Side-chain choices in a nanobody against a cupin domain

The starting design was a nanobody modelled against a cupin type-2 domain-containing protein from the Terrabacteria group. Residues are numbered sequentially along each chain, rather than by an antibody scheme.

Target: MFVGKGEPTPVEMIPGIFRKTMSTTAGMMLCEMTLRSGTHVPAHSHPHEQIGYVVSGSLRLRIGSEERRLDPGDAYGIPGGVEHEAWAEADTVLVEVFHPQREDYR

Starting nanobody: DVQLVESGGGLVQAGGSLGLSCAASGTISNRNPMGWYRQAPGKQREMVATSEYAGYTIYADSAKGRFTISRDNAKNTVYLQMNSLKPEDTAVYYCNYVELSASGQIKKYWGQGTQVTVSS

Predicted complex (target, then binder):
Amino acid sequence: MFVGKGEPTPVEMIPGIFRKTMSTTAGMMLCEMTLRSGTHVPAHSHPHEQIGYVVSGSLRLRIGSEERRLDPGDAYGIPGGVEHEAWAEADTVLVEVFHPQREDYR
Amino acid sequence: DVQLVESGGGLVQAGGSLGLSCAASGTISNRNPMGWYRQAPGKQREMVATSEYAGYTIYADSAKGRFTISRDNAKNTVYLQMNSLKPEDTAVYYCNYVELSASGQIKKYWGQGTQVTVSS
């Protein structure tokens, strides 16, 4: 299955943070995330493992006790159940993959 | 649970000013975003300004330089000062509070809205 960039509808998750659910298979889900500068994703965890890639912008990400600033081209991996928290230090675009797929994001 | 009550809307001439307020009742956290959305007739609801944790504020491009959000955590109240109003600012303005639980669940609370009408 192919998905054009204009086909998924953006969903505002929290103020200034948008998700486009791009593609979903039985075990995996790929999302594009758009975060306005100054937005914050409060600390949380979920059972789904998550990997991501910074397309543009600047993201400060805490995974458990470790925190890094991520620039375009950088990637991250968040094991299931691990608390994480993020801050967009610029207008930021991410690509994220979840396993298993997040049914609440369909 | 959380209830939000807006006030301060009304009719104003272009170039004028209005202040909106929204009082929250129930259990809220100053770590969660609280702010303002608006919906003009025939349009989708859009974010105007949001007060984030740690003093960050977010403004829609249309609001920057004209609107100022502030938050009084002791009163669980958020304010929107709107200056240099234009007819295109005419909309129902809604207060918003968003909880992100430790398990990552998002719950959104909305007020009933207050009408702002800007005449030319």

The binder's CDR3 lay across two target segments, E12 to P15 and V41 to S45, while CDR2 ran alongside target residues R36 to H40. From the framework, Y37 hydrogen-bonded to target E12, and D61 formed a salt bridge with target R36. All structures here, and all gains, losses and ties, were computed rather than measured. Each trial was compared with the best design so far, called the reference.

The first trial made L100T in CDR3, where leucine rested against target V41, P42 and H44. In this model, the mutation appeared to leave the binder far worse at binding. No reliable pose emerged. Threonine is shorter and more polar, and probably covered this patch poorly.

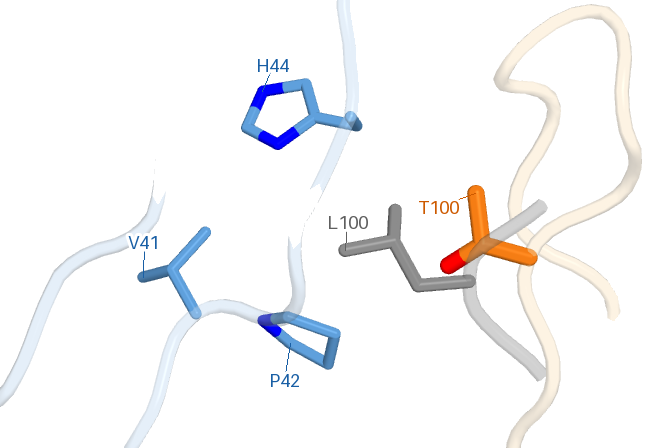
L100T is overlaid on the reference pose near target V41, P42 and H44, with the old side chain gray, the new one orange and the target blue. These views use one predicted model apiece and draw its polar contacts as dashes; only those that persist from model to model count as bonds in the text.

Trial 2 combined Y56H, I58R and L100I. Binder Y56 grazed target G38, I58 lay against target T39, and L100 covered the patch just described. With these mutations, the predicted association deteriorated. The pose was uncertain, and although a charge replacing nonpolar I58 was one possible cause, the effects could not be separated.

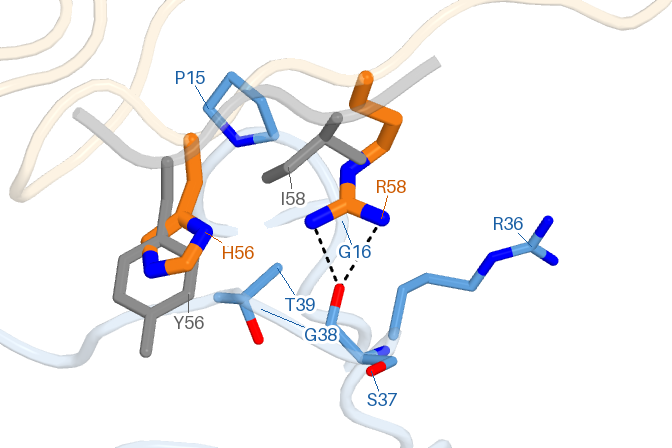
I58R and Y56H are shown near target R36 to T39.

Trial 3 made I106W, replacing a CDR3 isoleucine that sat against target M13 and I14. The mutation greatly weakened the modelled interaction and left no dependable pose. The large, rigid indole may not have fitted where a compact aliphatic group had.

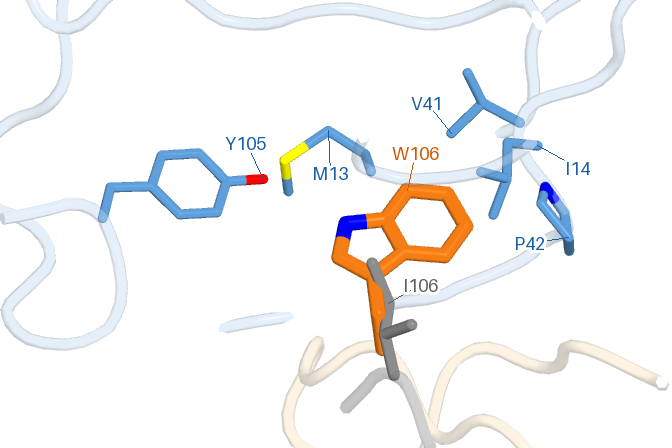
I106W is shown with target M13, I14, V41, P42 and Y105.

Trial 4 paired V98E with S101L in CDR3. The valine contacted target I14 and P15, while the serine brushed target A43 and H44. When both were changed, predicted binding fell sharply, and the binder could not be placed with confidence. Burying a carboxylate against nonpolar residues would be costly, though V98E was not tested alone.

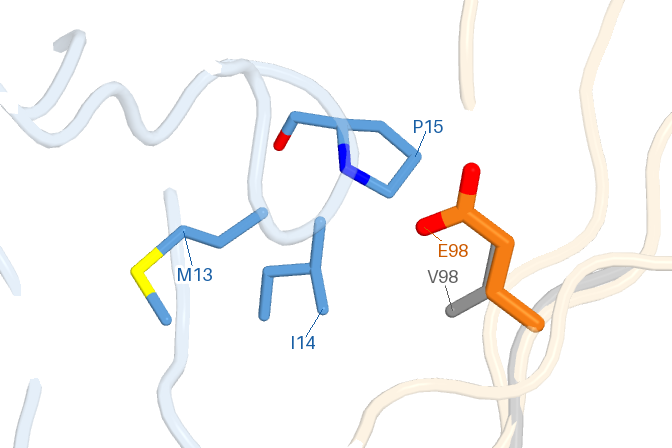
V98E is overlaid on the reference pose beside target M13, I14 and P15.

Trial 5 returned to the leucine on target V41, P42 and H44 with L100Y. Owing to this mutation, the modelled complex weakened greatly and its pose became unreliable. Since threonine had also fared badly, the site seemed to prefer a medium-sized aliphatic side chain.

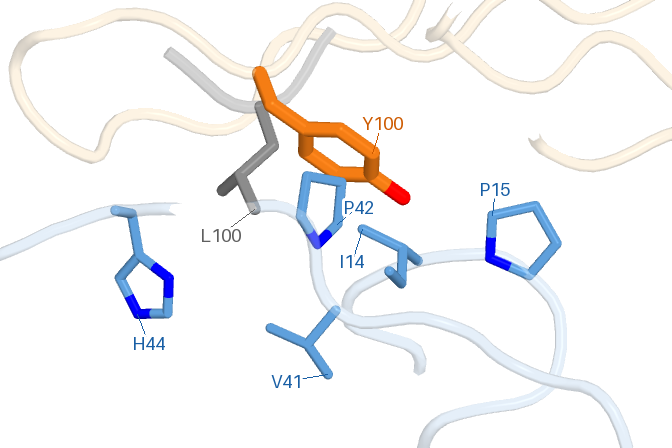
L100Y is overlaid on the reference pose near target V41, P42 and H44.

Trial 6 made I58T, Y59H and S101Y. Binder I58 touched target T39, Y59 had a backbone hydrogen bond to target R36, and S101 skimmed target A43 and H44. In this model, the set left the binder much worse at binding. Without a credible pose, lost packing at 58 could not be distinguished from trouble at the other sites.

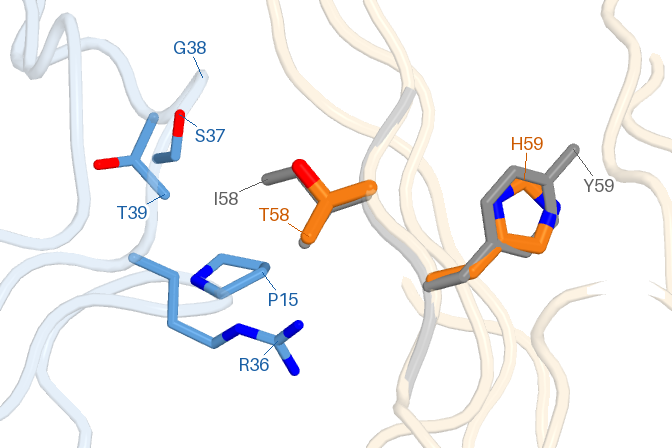
I58T and Y59H are overlaid on the reference pose near target R36 to T39.

Trial 7 combined E52S, S103T and Q105R. All replaced residues with faint contacts: E52 with target P15 and G38 to H40, S103 with target S45, and Q105 with target D104. With these mutations, the predicted association deteriorated severely. No trustworthy pose remained, and such light contacts did not explain the loss.

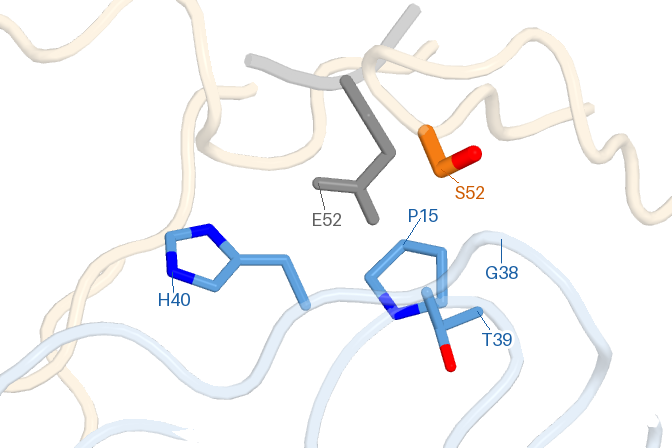
E52S is shown with target P15, G38, T39 and H40.

Trial 8 made N96F at the base of CDR3, where asparagine only just reached target P15. The mutation weakened the modelled interaction and left the pose in doubt. A phenyl ring here may have crowded neighbouring binder residues.

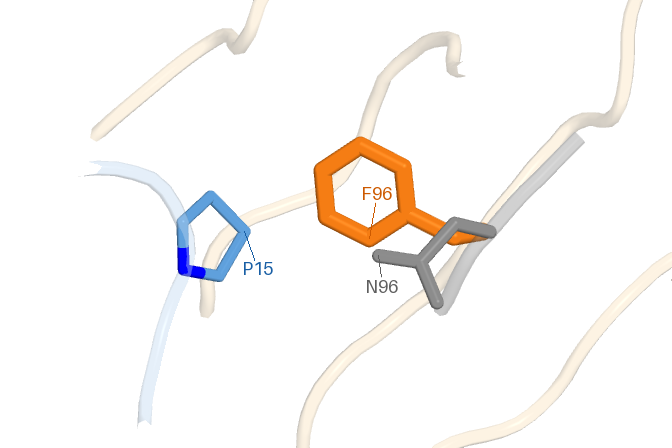
N96F is shown beside target P15.

Trial 9 made Y53T, I58L and A102R. Binder Y53 lay on target H40, I58 lay on target T39, and A102 shared a backbone hydrogen bond with target S45. When these were changed, predicted binding rose, and the variant became the reference. The binder's new R102 kept the backbone bond and added a salt bridge to target E83. T53 made no lasting contact, L58 touched the target only lightly, and binder K108 lost its bond to the backbone of target M13. The salt bridge was a plausible source of the gain, but was not isolated.

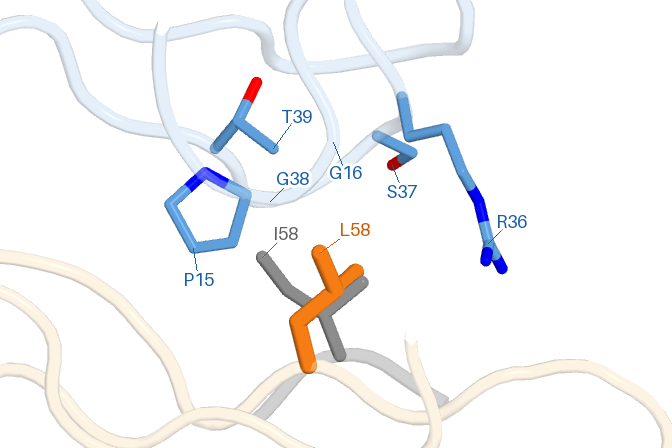
I58L is shown with target P15, G16 and R36 to T39.

Trial 10 replaced glycines with G55V and G104R. Binder G55 had no persistent target contact, while G104 lay lightly against target H44, S45 and R102. Owing to the pair, the modelled complex weakened greatly, with no reliable pose. The valine may have strained CDR2, or the arginine may have been repelled by target R102.

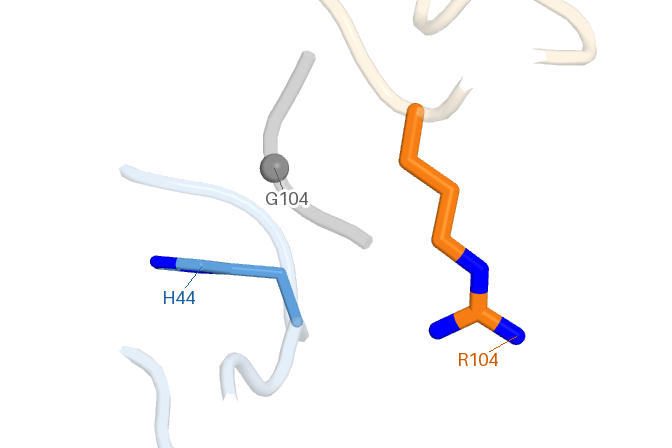
G104R is overlaid on the reference pose beside target H44.

Trial 11 changed the same glycines with G55H and G104T. In this model, the binder again appeared far worse at binding, and its placement was uncertain. Both pairs removed G55, which might support a turn that other residues adopt poorly, but neither separated it from position 104.

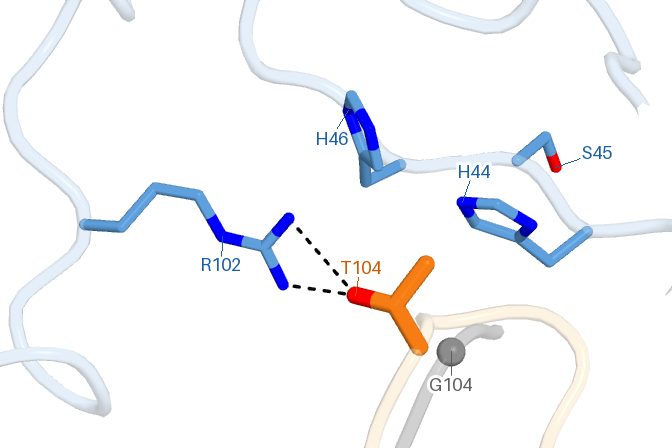
G104T is shown with target H44, S45, H46 and R102.

Trial 12 paired R31L in CDR1 with Y59W. The arginine grazed target P42 and A43, and the tyrosine had its backbone bond to target R36. With these mutations, the predicted association deteriorated. W59 kept that bond, L31 brushed target H40, and binder L58 gained packing on target P15. These contacts offered no clear reason for the decline.

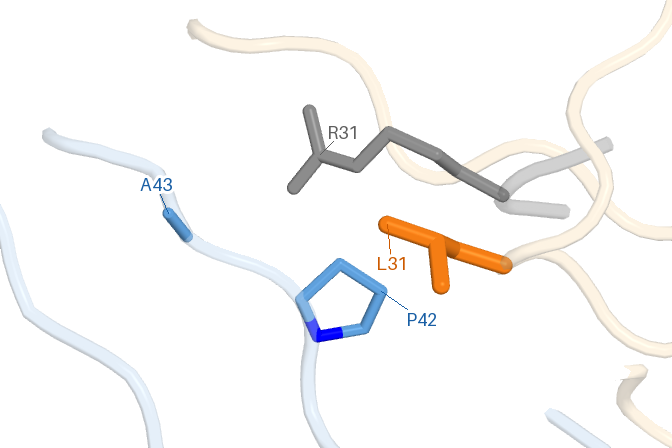
R31L is shown near target P42 and A43.

Trial 13 made Y59F alone, at the same residue bonded to target R36. The mutation left the modelled interaction about the same, and the reference was retained. The backbone bond persisted, suggesting that the tyrosine hydroxyl contributed little.

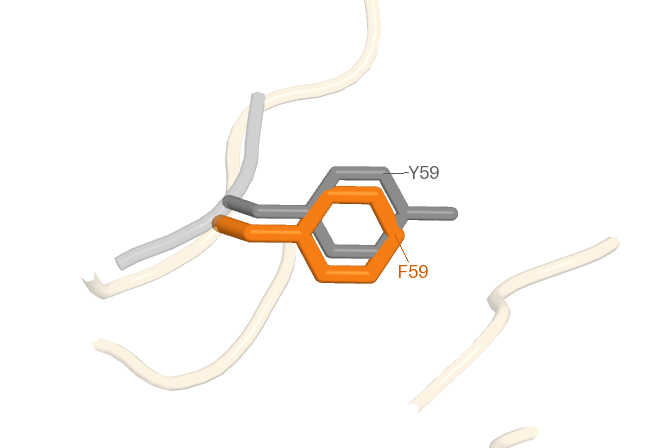
Y59F is shown with no target residue close enough to be drawn.

Trial 14 combined L100I and G104M. In the reference, L100 rested on target P42, and G104 skimmed target H44, S45 and R102. When both were changed, predicted binding went up, and this design became the reference. I100 contacted target I14 as well as P42, while M104 settled against target V41 and H44. Flexible methionine may have filled space that glycine left empty, though the credit could not be divided. L100I had also been part of the loss in trial 2, so that result had not ruled it out.

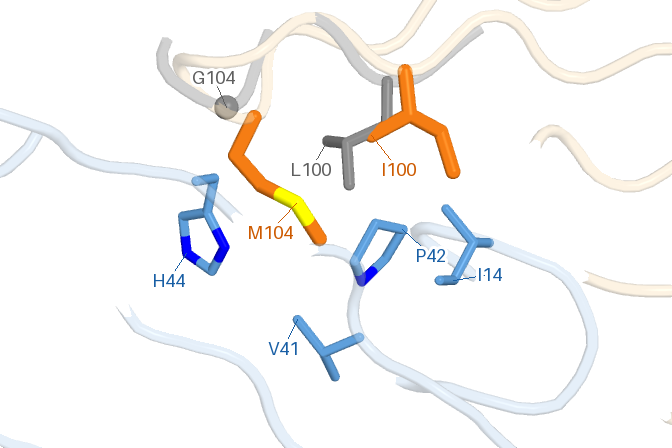
G104M and L100I are shown with target I14, V41, P42 and H44.

Trial 15 made T50E, Y56L and I106L. Binder T50 sat on target P15, Y56 now lay against target H40 and W87, and I106 met target M13 and I14. Owing to these mutations, the modelled complex weakened greatly and had no dependable pose. A charge beside the proline, loss of aromatic packing or altered branching at 106 could each have contributed.

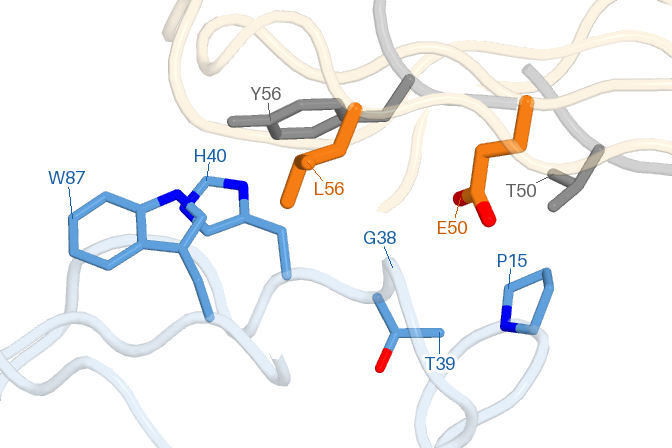
Y56L and T50E are shown near target P15, H40 and W87.

Trial 16 made T50K, Y56W and S103R, revisiting the contacts with target P15, H40 and W87 and replacing a serine that brushed target H44, S45 and R102. In this model, the binder appeared much worse at binding, and its pose was unresolved. Either charge at 50 had now accompanied a large loss, hinting that target P15 needed a neutral neighbour, although Y56 had changed both times.

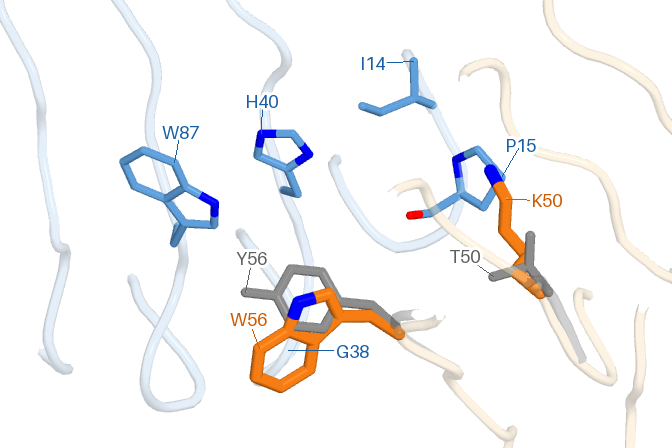
Y56W and T50K are overlaid on the reference pose near target P15, H40 and W87.

Trial 17 made S101H, where serine lightly touched target H44. With this mutation, the predicted association deteriorated. The histidine found no stable target contact, so the loss may have reflected an effect on the shape of CDR3.

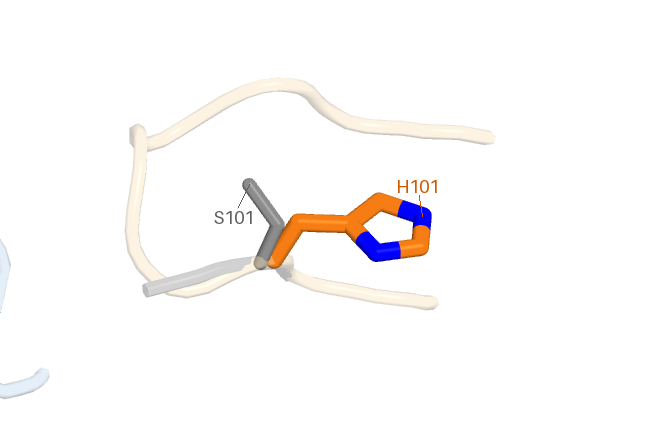
S101H is shown with no target residue close enough to be drawn.

Trial 18 made P33F in CDR1, where proline rested on target P15. The mutation greatly strengthened the modelled interaction and was carried into the reference. F33 spanned target I14, P15 and P42, probably filling a nonpolar space between the target segments. Binder R31 gained a hydrogen bond to the backbone of target A43, and binder E52 now packed against and hydrogen-bonded to target H40. I100 lost contact with target I14, and M104 with target V41, suggesting that the interface had resettled around the ring.

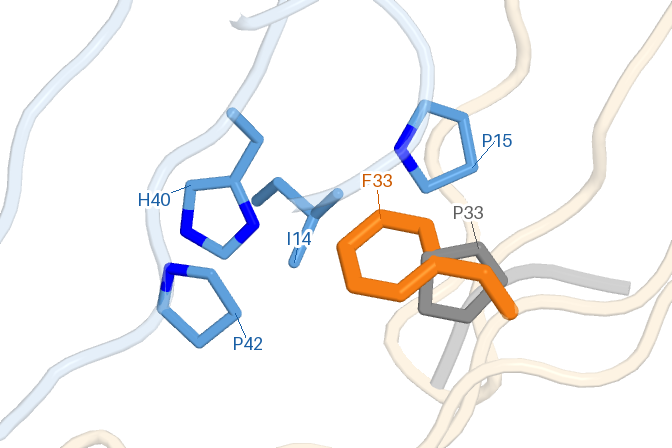
P33F is shown with target I14, P15, H40 and P42.

Trial 19 paired E52Q with L58S. The glutamate engaged target H40, and the leucine lay on target G38. When both were changed, predicted binding went down. Q52 kept the H40 contacts and added a bond to its backbone, S58 bonded to the backbone of target S37, and binder M47 reached target P15. The new hydrogen bonds, which must compete with water, apparently did not repay the loss of charge or leucine packing.

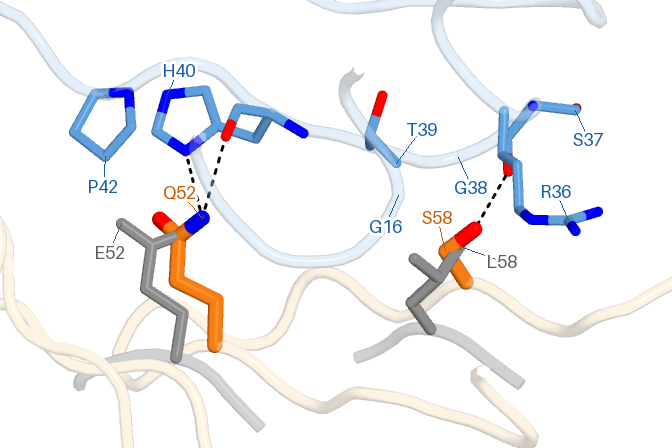
L58S and E52Q are shown near target S37, G38 and H40.

The best design was therefore that of trial 18, carrying P33F, Y53T, I58L, L100I, A102R and G104M. It had a confidently modelled interface and was predicted to bind far better than the start.

Final nanobody: DVQLVESGGGLVQAGGSLGLSCAASGTISNRNFMGWYRQAPGKQREMVATSETAGYTLYADSAKGRFTISRDNAKNTVYLQMNSLKPEDTAVYYCNYVEISRSMQIKKYWGQGTQVTVSS

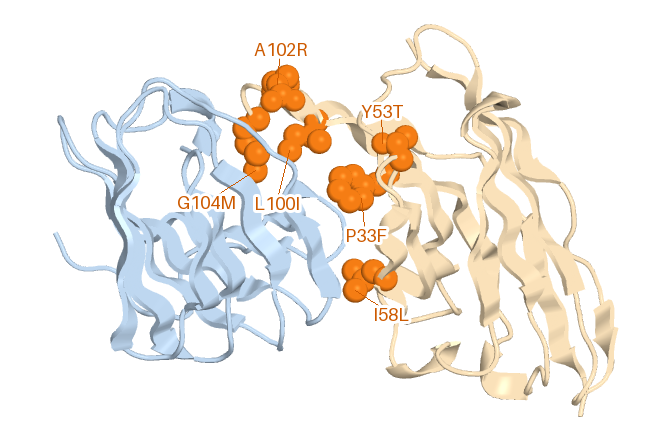
The final complex is shown with the target pale blue, the binder pale orange and the changed side chains as orange spheres.

The predictions favored nonpolar cover over target M13, I14, P15 and P42: phenylalanine at binder position 33, small neutral residues at 50 and 98, and medium aliphatic ones at 100 and 106. Around this core, the favored design placed M104 on target H44, Y56 on target H40 and W87, and L58 on target G38. Its polar anchors were binder R102 to target E83 and S45, E52 to target H40, R31 to target A43, and Y37 and K108 to target E12.

The predictions argued against large aromatics at binder positions 96, 100 and 106, threonine at 100 and histidine at 101. Less certainly, because the mutations came in groups, they disfavored charges at 50 and 98, polar residues at 58, and replacing G55.